# Mutating a minibinder against a putative flavodoxin

The target is a putative bacterial flavodoxin: MKVLGISCSPRPGQTTDRLVQEVLNNIEAPTEFVSLSGRRIGPCLGCLGCVADNVCKVRDDMGELRPLIVEADALVIGAPNYFGMLNGLAHCFLERLYQFRHQEGGALHGKLGVAVGVGSAMPDSAVRDIEKFFSFSRIEPVGNVTAIGPASCFNCGHGEECREGAIHRVFGPGTKITADLTPNLSKQPDSLTAARTLGEKLTQRLKQG

The starting binder: GYENSEADPANLLTDEQWAFITDVAEADARKYGDRVLMAAVERVRATGSKRAKRVLYALMFPFGD

Modelled complex:
């Protein structure tokens, strides 16, 4: 039994990464964590080069992930919302898994799935999109967990003076960015507890299977 | 999960801050003809619900991680 955790966040060590890892850390089975940050994973080109043999022919960093995905009995997939949508790297990663849907296909069928969603205020839409992918892939959803992550304006170094940014529009002119103002996963104990419980649930489901 | 925490802007911000945010968002929506933003403003004013507030906040802070 093996579990693969994938964070589709382009920003290492942020809330998506940490929440995926929290789920994995509470699974009593071999786990591997993969960050997509810094990897070259482009969109599906619609080329149909995968149809004959279930192998994507686009040459980038997706190829090295394929054996990990095939071998896993469960997938923990996390992504942030950008512009209220699943972020671009997640879209690229998920649609590249179309490679498994041909011929004798079904390498993803019957795997267990956990969705992790992060956003500035509405993380649920990332989970919705990931669970929709699970449905199309016949991955059994075991559950999901969500958390609030800080908006980029809190971390870019210019949020206090940026006229285009929303710090002054939301909190008022002259606002100082402080730890109290800044969202953090440590301020969300119910999300951390849910992640731990979900890791335990996934363990029990893996033992049944 | 997050809904009971101070990380949720619906819990972090006061009614006075929400009134300010809503006024600023309306001014922006009118200036730029932004129907999506205006609809979010109207929903906050009509309901005052935490869901409506989260939607408005997310439109103003679209990148969260």
């Amino acid at each position: 039994m093996k579990v693969l955790g994938i964070s589709c966040s382009p920003r290492p060590g942020q809330t998506t990464d940490r929440l995926v890892q929290e789920v994995l850390n509470n699974i009593e089975a071999p786990t591997e964590f993969v960050s997509l940050s810094g990897r070259r994973i482009g969109p599906c080109l619609g080329c149909l080069g995968c149809v004959a043999d279930n192998v994507c022919k686009v040459r980038d960093d997706m190829g090295e992930l394929r054996p990990l995905i095939v071998e896993a009995d469960a997938l923990v997939i996390g992504a942030p919302n950008y512009f209220g949508m699943l972020n671009g790297l997640a879209h690229c990663f998920l649609e590249r898994l179309y490679q498994f849907r041909h011929q004798e296909g079904g390498a993803l069928h019957g795997k267990l799935g956990v969705a992790v969603g992060v956003g500035s205020a509405m993380p649920d839409s990332a989970v919705r999109d990931i669970e929709k992918f699970f449905s199309f892939s016949r991955i059994e959803p075991v559950g999901n967990v969500t958390a609030i992550g800080p908006a980029s304006c809190f971390n870019c170094g210019h949020g206090e003076e940026c006229r285009e940014g929303a710090i002054h529009r939301v909190f008022g002119p002259g606002t100082k960015i402080t730890a109290d103002l800044t969202p953090n996963l440590s301020k969300q104990p119910d999300s951390l507890t849910a992640a731990r419980t979900l890791g335990e649930k996934l363990t029990q489901r893996l033992k049944q299977g | 999960g997050y809904e009971n925490s101070e990380a949720d802007p619906a819990n972090l911000l006061t009614d006075e801050q929400w009134a300010f945010i809503t006024d600023v968002a309306e001014a922006d929506a009118r200036k730029y003809g932004d129907r999506v933003l205006m609809a979010a403003v109207e929903r906050v004013r009509a309901t005052g619900s935490k869901r409506a507030k989260r939607v408005l906040y997310a439109l103003m802070f679209p990148f969260g991680d």

All structures and binding outcomes here are computational predictions, and none comes from an assay.

## Variant 1: alanine 7 to aspartate, phenylalanine 20 to tyrosine

How do polar groups in the binder's opening loop and first helix compare with the template, the best design so far?

Result: The pair is predicted to be neutral, so the starting design remains the template. Ala7 touches the target's Ile148, Pro183 and Gln188. Asp7 keeps these, forms a salt bridge with Lys187 and hydrogen-bonds to Asn184 and Gln188. Tyr20 retains target Arg169 but loses Gly172. The cost of stripping water from aspartate may offset its new bonds.

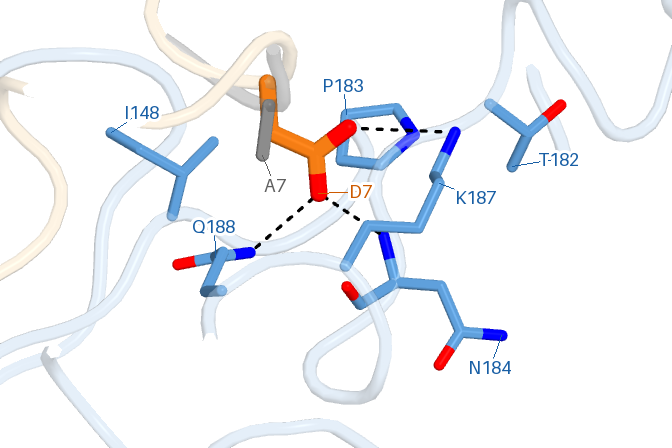
Alanine 7 to aspartate near target Lys187 and Gln188, with the old side chain gray, the new one orange and target residues blue. These views use one predicted model apiece and draw its polar contacts as dashes; the description keeps to bonds found in a majority of the models.

## Variant 2: tyrosine 2 to aspartate, alanine 7 to aspartate, phenylalanine 61 to leucine

What happens when both terminal loops lose an aromatic ring?

Result: The predicted loss is large. In the template, Tyr2 lies against target Pro123, Thr146 and Ile148, while Phe61 nestles among Ala151, Cys153, Ala166, Ile167, Val170 and Phe171. The variant cannot be placed reliably, so lost hydrophobic packing is only a plausible cause.

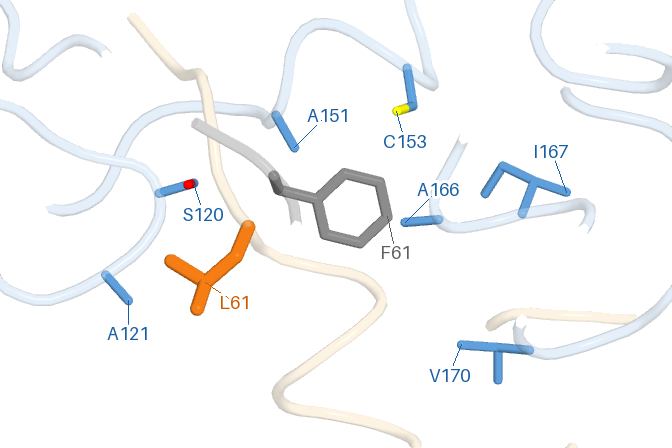
Phenylalanine 61 to leucine, with target Ala151, Cys153, Ile167 and Val170.

## Variant 3: leucine 12 to alanine, leucine 13 to valine, glycine 64 to asparagine

Does the binder benefit from trimming its opening loop and adding a side chain to its tail?

Result: The modelled interaction gets weaker. Ala12 has no lasting contact, and Val13 only grazes target Phe171, which Leu13 rested against. Asn64 reaches further than glycine, bonding to the backbone of target Asn81, but this may not repay the lost nonpolar contact.

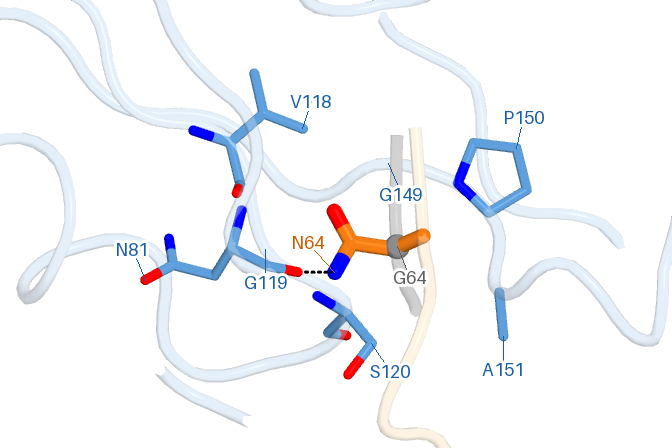
Glycine 64 to asparagine, with target Asn81, Gly119 and Ser120.

## Variant 4: tyrosine 2 to leucine, phenylalanine 63 to methionine

Can flexible nonpolar side chains replace rings near the binder's ends?

Result: This variant is inferior by the score. Leu2 keeps target Pro123 and Ile148, trading Thr146 for Ala147, and the binder's Ser5 leaves Gln188. Met63 preserves phenylalanine's contacts with target Tyr82, Phe83 and Ser152. Such small shifts explain little.

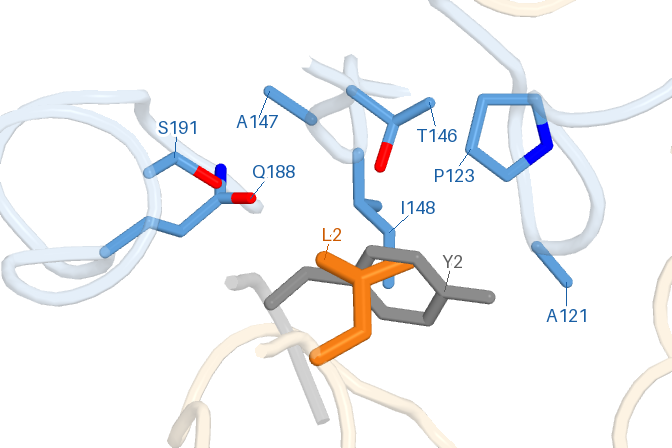
Tyrosine 2 to leucine, with target Pro123, Thr146, Ala147 and Ile148.

## Variant 5: tyrosine 2 to aspartate, alanine 7 to serine, tyrosine 57 to phenylalanine

What if the opening loop becomes more polar while the third helix loses a hydroxyl?

Result: The modelled interaction gets much weaker. Asp2 abandons the target patch that tyrosine covered, and Ser7 bonds to the Asn184 backbone but also leaves Ile148. Phe57 keeps only Ala121, losing target Ser120 and Val170. Thinner packing in both regions probably contributes.

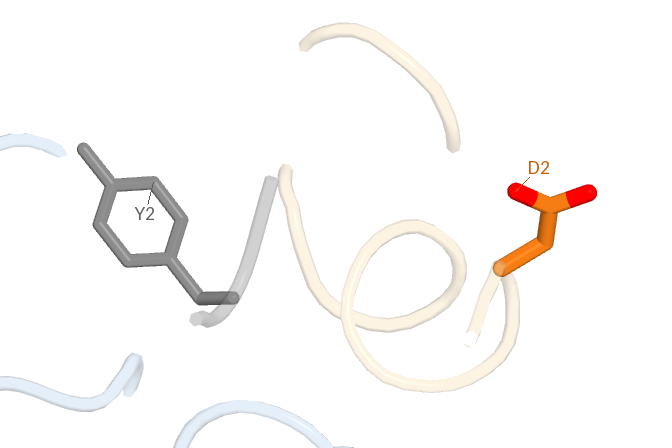
Tyrosine 2 to aspartate, with the old binder laid onto the new pose and no target residue near enough to draw.

## Variant 6: phenylalanine 20 to arginine, arginine 54 to lysine

How do these basic side chains fare in the first and third helices?

Result: Together they are predicted to be deleterious. Arg20 gives up the ring's contact with target Gly172 and bonds to the Val170 backbone, but sits beside the likewise positive Arg169. Lys54 keeps target Met122 and loses Ala121. The binder's Tyr2 also loses its packing, so the cause may be distant.

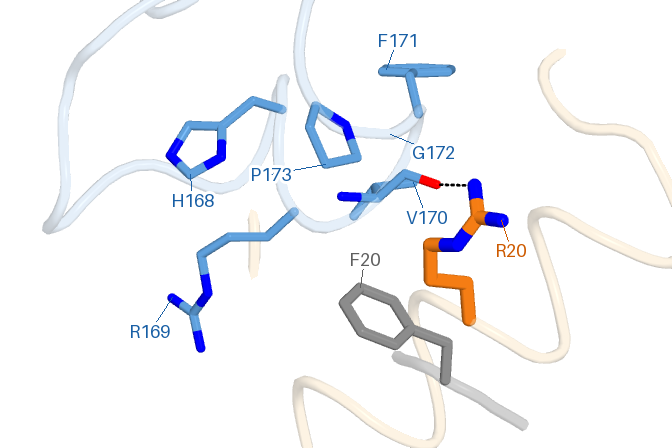
Phenylalanine 20 to arginine, with target Arg169, Val170 and Gly172.

## Variant 7: phenylalanine 20 to tyrosine, isoleucine 21 to phenylalanine, phenylalanine 63 to isoleucine

What comes of a more aromatic first helix and a branched residue in the tail?

Result: There is a predicted gain, and this variant becomes the template. Tyr20 keeps target Arg169 and Gly172, adding Pro173 and a hydrogen bond to the His168 backbone. Phe21 inherits the contact with Val170. Ile63 stays against target Tyr82 and Phe83, with additional backbone bonding to Ser152; its branching may favor an extended tail. No mutation earns sole credit, and Tyr20 also appeared in a neutral pair.

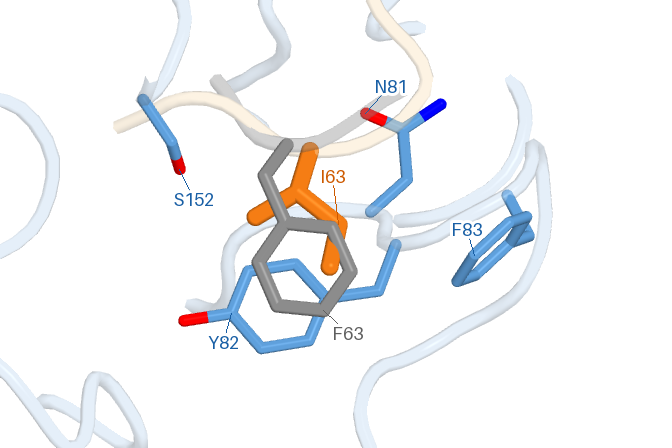
Phenylalanine 63 to isoleucine, with target Tyr82, Phe83 and Ser152.

## Variant 8: tyrosine 2 to aspartate, isoleucine 63 to methionine

How does this template respond to an acid near one end and an unbranched chain near the other?

Result: The modelled interaction gets weaker. Asp2 leaves tyrosine's partners, target Pro123 and Ile148, and bonds to the backbone of Asp190 and Ser191, putting like charges close together. Met63 keeps isoleucine's contacts, making position 2 the more visible suspect.

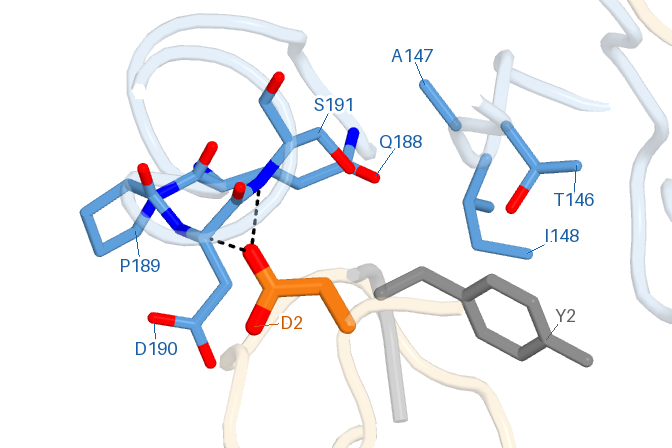
Tyrosine 2 to aspartate, with target Ile148, Asp190 and Ser191.

## Variant 9: tyrosine 57 to arginine, methionine 60 to arginine

What do added positive charges do to the third helix?

Result: They are predicted to be strongly deleterious, and no dependable binding arrangement emerges. In the template both residues touch target Val170, and Met60 also meets Ala166. Charges probably suit this nonpolar surface poorly, especially with the target's Arg169 nearby.

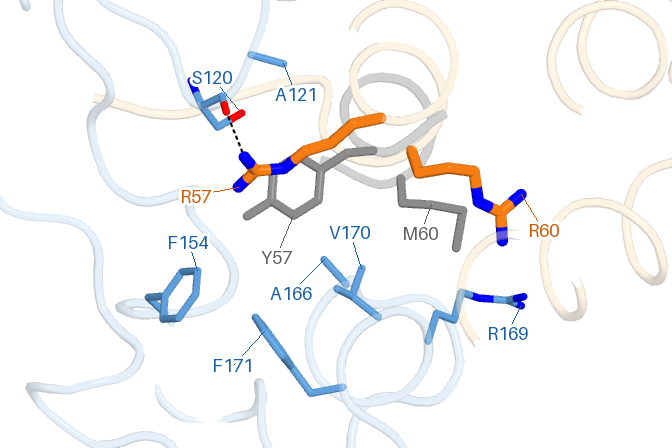
Tyrosine 57 and methionine 60 to arginine, with target Ala166, Arg169 and Val170.

## Variant 10: aspartate 28 to lysine, valine 55 to alanine

What follows a charge reversal in the first helix and a smaller side chain in the third?

Result: A predicted loss follows. Asp28 forms a salt bridge with target Arg169, which the positive Lys28 cannot do. Ala55 only brushes Met122, the target residue that valine leans on. Either change could be responsible.

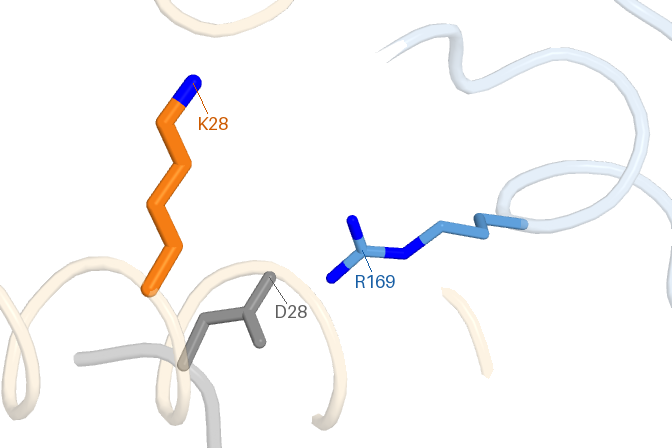
Aspartate 28 to lysine, with target Arg169.

## Variant 11: threonine 22 to serine, methionine 60 to tyrosine

How does the binder respond when its first helix loses a methyl group and its third gains a ring?

Result: This variant is superior by the score and becomes the template. Neither residue at position 22 engages the target steadily. Tyr60 meets target Ala166 and Val170, as methionine did, while the binder's Tyr57 regains Ala121. A broad ring may cover this surface better, though the mutations are not separated.

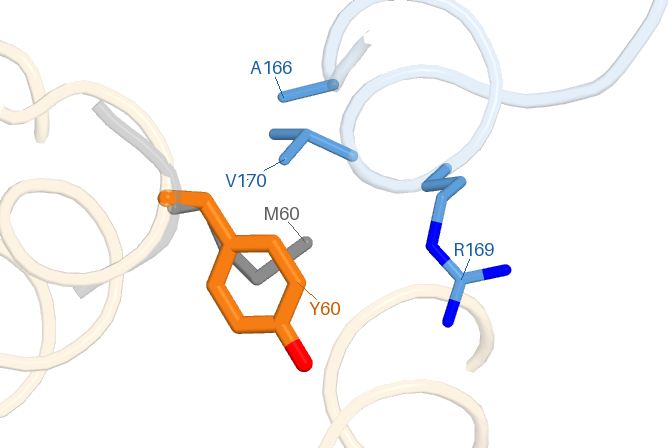
Methionine 60 to tyrosine, with target Ala166, Arg169 and Val170.

## Variant 12: leucine 12 to tryptophan, isoleucine 63 to arginine

Do larger side chains suit the opening loop and tail?

Result: The predicted loss is large. Trp12 adds target Leu181 to leucine's contact with Phe171, but the binder's Pro9 and Leu13 lose packing. Arg63 gives up target Phe83 and approaches Arg11, where repulsion probably contributes.

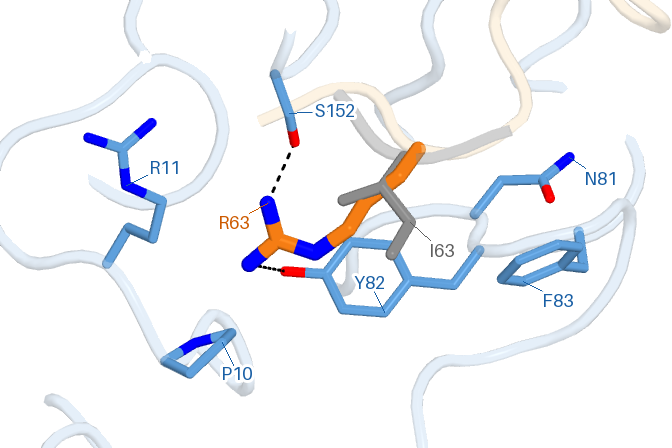
Isoleucine 63 to arginine, with target Arg11, Tyr82 and Phe83.

## Variant 13: glycine 1 to serine, alanine 7 to asparagine, phenylalanine 61 to leucine

What is the balance between a more polar opening loop and a smaller tail residue?

Result: The combination is predicted to be deleterious. Ser1, like glycine, hardly meets the target, while Asn7 adds hydrogen bonds to target Asn184 and Gln188. Leu61 loses the ring's contacts with Ile167, Val170 and Phe171, suggesting an underfilled pocket.

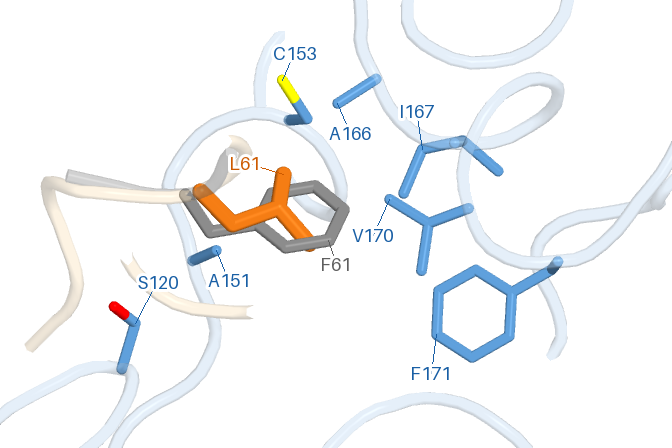
Phenylalanine 61 to leucine, with target Ile167, Val170 and Phe171.

## Variant 14: alanine 7 to methionine, arginine 54 to glutamine

What about a longer residue in the opening loop and one less charge in the third helix?

Result: The modelled interaction gets weaker. Met7 adds target Ile148 and Lys187, but the binder's Pro9 and Glu6 lose those same partners, so methionine may merely displace its neighbors. Gln54 settles against target Met122, which arginine only skimmed. A new salt bridge from binder Arg51 to target Asp124 does not rescue the variant.

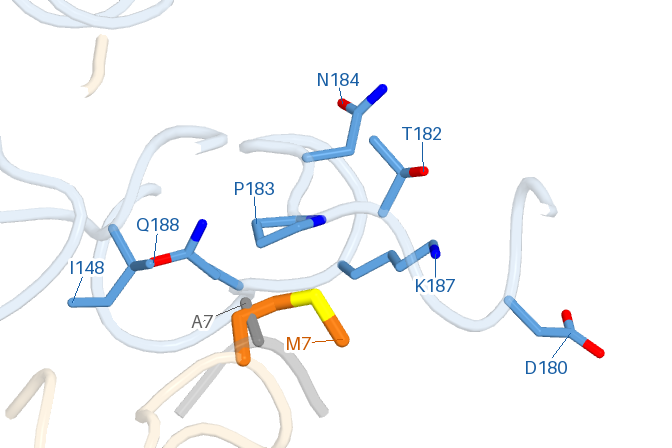
Alanine 7 to methionine, with target Ile148, Pro183 and Lys187.

## Variant 15: aspartate 28 to proline, alanine 58 to threonine, isoleucine 63 to leucine

How does the binder take these changes to its first helix, third helix and tail?

Result: It is markedly inferior by the score. Pro28 removes the salt bridge to target Arg169 and may distort the helix. Thr58 presses closer to target Met122 than alanine did. Leu63 keeps Tyr82 and Phe83 but loses some backbone bonding to Ser152.

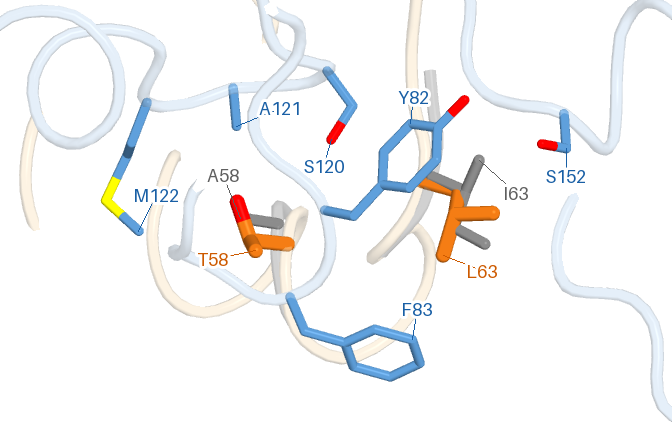
Isoleucine 63 to leucine and alanine 58 to threonine, with target Tyr82, Phe83, Met122 and Ser152.

## Variant 16: valine 55 to leucine, proline 62 to tyrosine

Does extra bulk help where the third helix leads into the tail?

Result: There is a predicted loss. Leu55 still touches target Met122, and Tyr62 keeps proline's packing and backbone bond with Phe83, although binder Tyr60 leaves Ala166. The contacts offer little explanation; perhaps proline's rigidity helps shape the tail.

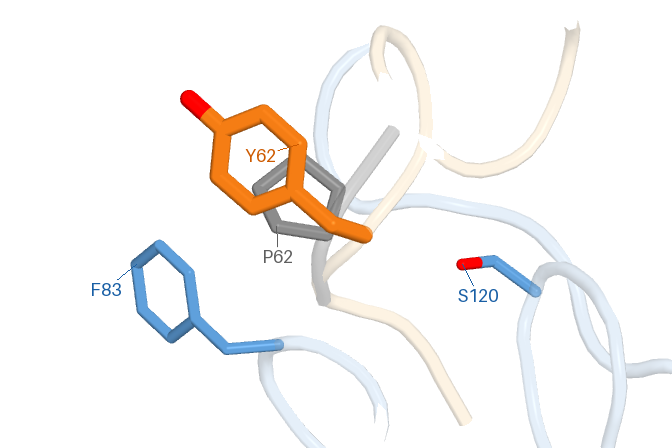
Proline 62 to tyrosine, with target Phe83 and Ser120.

## Variant 17: tyrosine 57 to glycine, phenylalanine 61 to arginine, aspartate 65 to serine

What happens when the third helix and tail give up both rings and an acid?

Result: The modelled interaction gets far weaker, with no trustworthy placement. The template's Tyr57 and Phe61 both cover target Val170 and Phe171, and Asp65 hydrogen-bonds to Ser9, Thr15 and Thr16. Several likely anchors change at once.

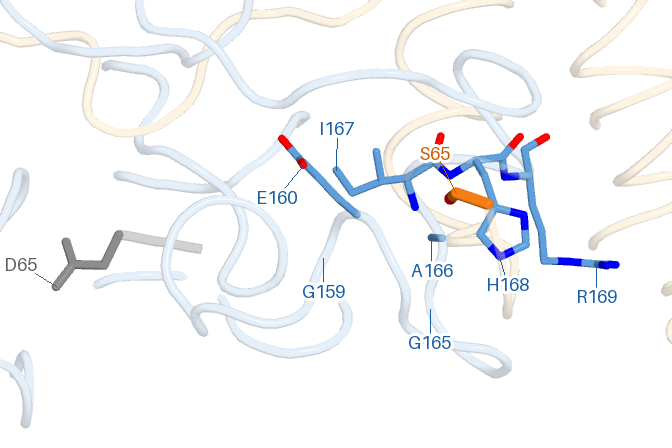
Aspartate 65 to serine, with the variant laid onto the earlier design's pose, near target Ala166, Ile167 and Arg169.

## Variant 18: glutamine 17 to tyrosine, phenylalanine 21 to leucine, valine 24 to isoleucine

What does reshaping one face of the first helix achieve?

Result: It is predicted to be strongly deleterious. Tyr17 replaces glutamine's bond to the target's Phe171 backbone with one to Gly172. Leu21 keeps Val170, but Ile24 slips from Arg169. The binder's unchanged Tyr20 loses its packing on Arg169, Gly172 and Pro173, suggesting that the helix sits differently.

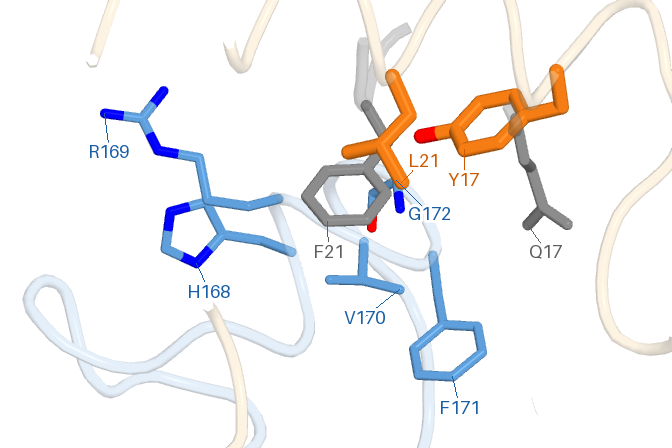
Glutamine 17 to tyrosine and phenylalanine 21 to leucine, with target Val170, Phe171 and Gly172.

## What the target wants

The best design is variant 11, which also carries the mutations of variant 7. It is far superior to the start by the score, and its interface is predicted with confidence.

Its sequence: GYENSEADPANLLTDEQWAYFSDVAEADARKYGDRVLMAAVERVRATGSKRAKRVLYALYFPIGD

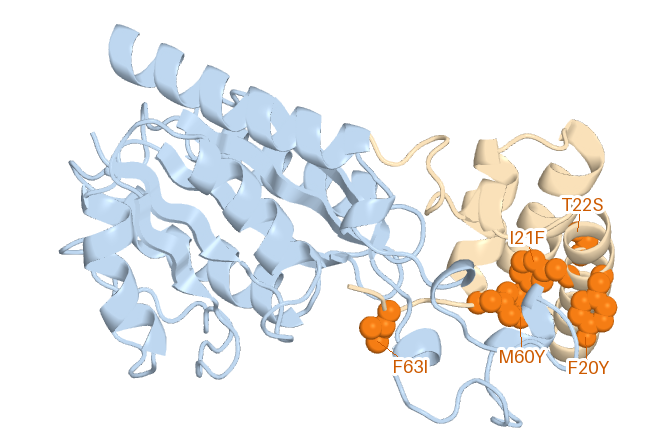
The final complex, with the target pale blue, the binder pale orange and side chains that differ from the start as orange spheres.

Every variant combines mutations, so preferences at single positions are inferences. The predictions favor covering the target's nonpolar stretch from Ala166 to Phe171 with aromatic binder residues: Phe61 in the pocket, and Tyr57, Tyr60 and Phe21 around Val170, supported by Leu12 and Leu13. Along the first helix, they favor Gln17, Tyr20 and Val24, with an acid at position 28 facing target Arg169.

In the binder's tail, they favor Pro62 and Ile63 against target Phe83, and Asp65 bonding to Ser9 and Thr16. Elsewhere, Tyr2 suits target Pro123 and Ile148, and Val55 suits Met122.

The predictions disfavor positive charge near the target's Arg11 or Arg169, aspartate at binder position 2, and anything tried in place of Tyr57 or Phe61. Extra hydrogen bonds bring no reliable predicted gain when nonpolar packing is given up alongside them.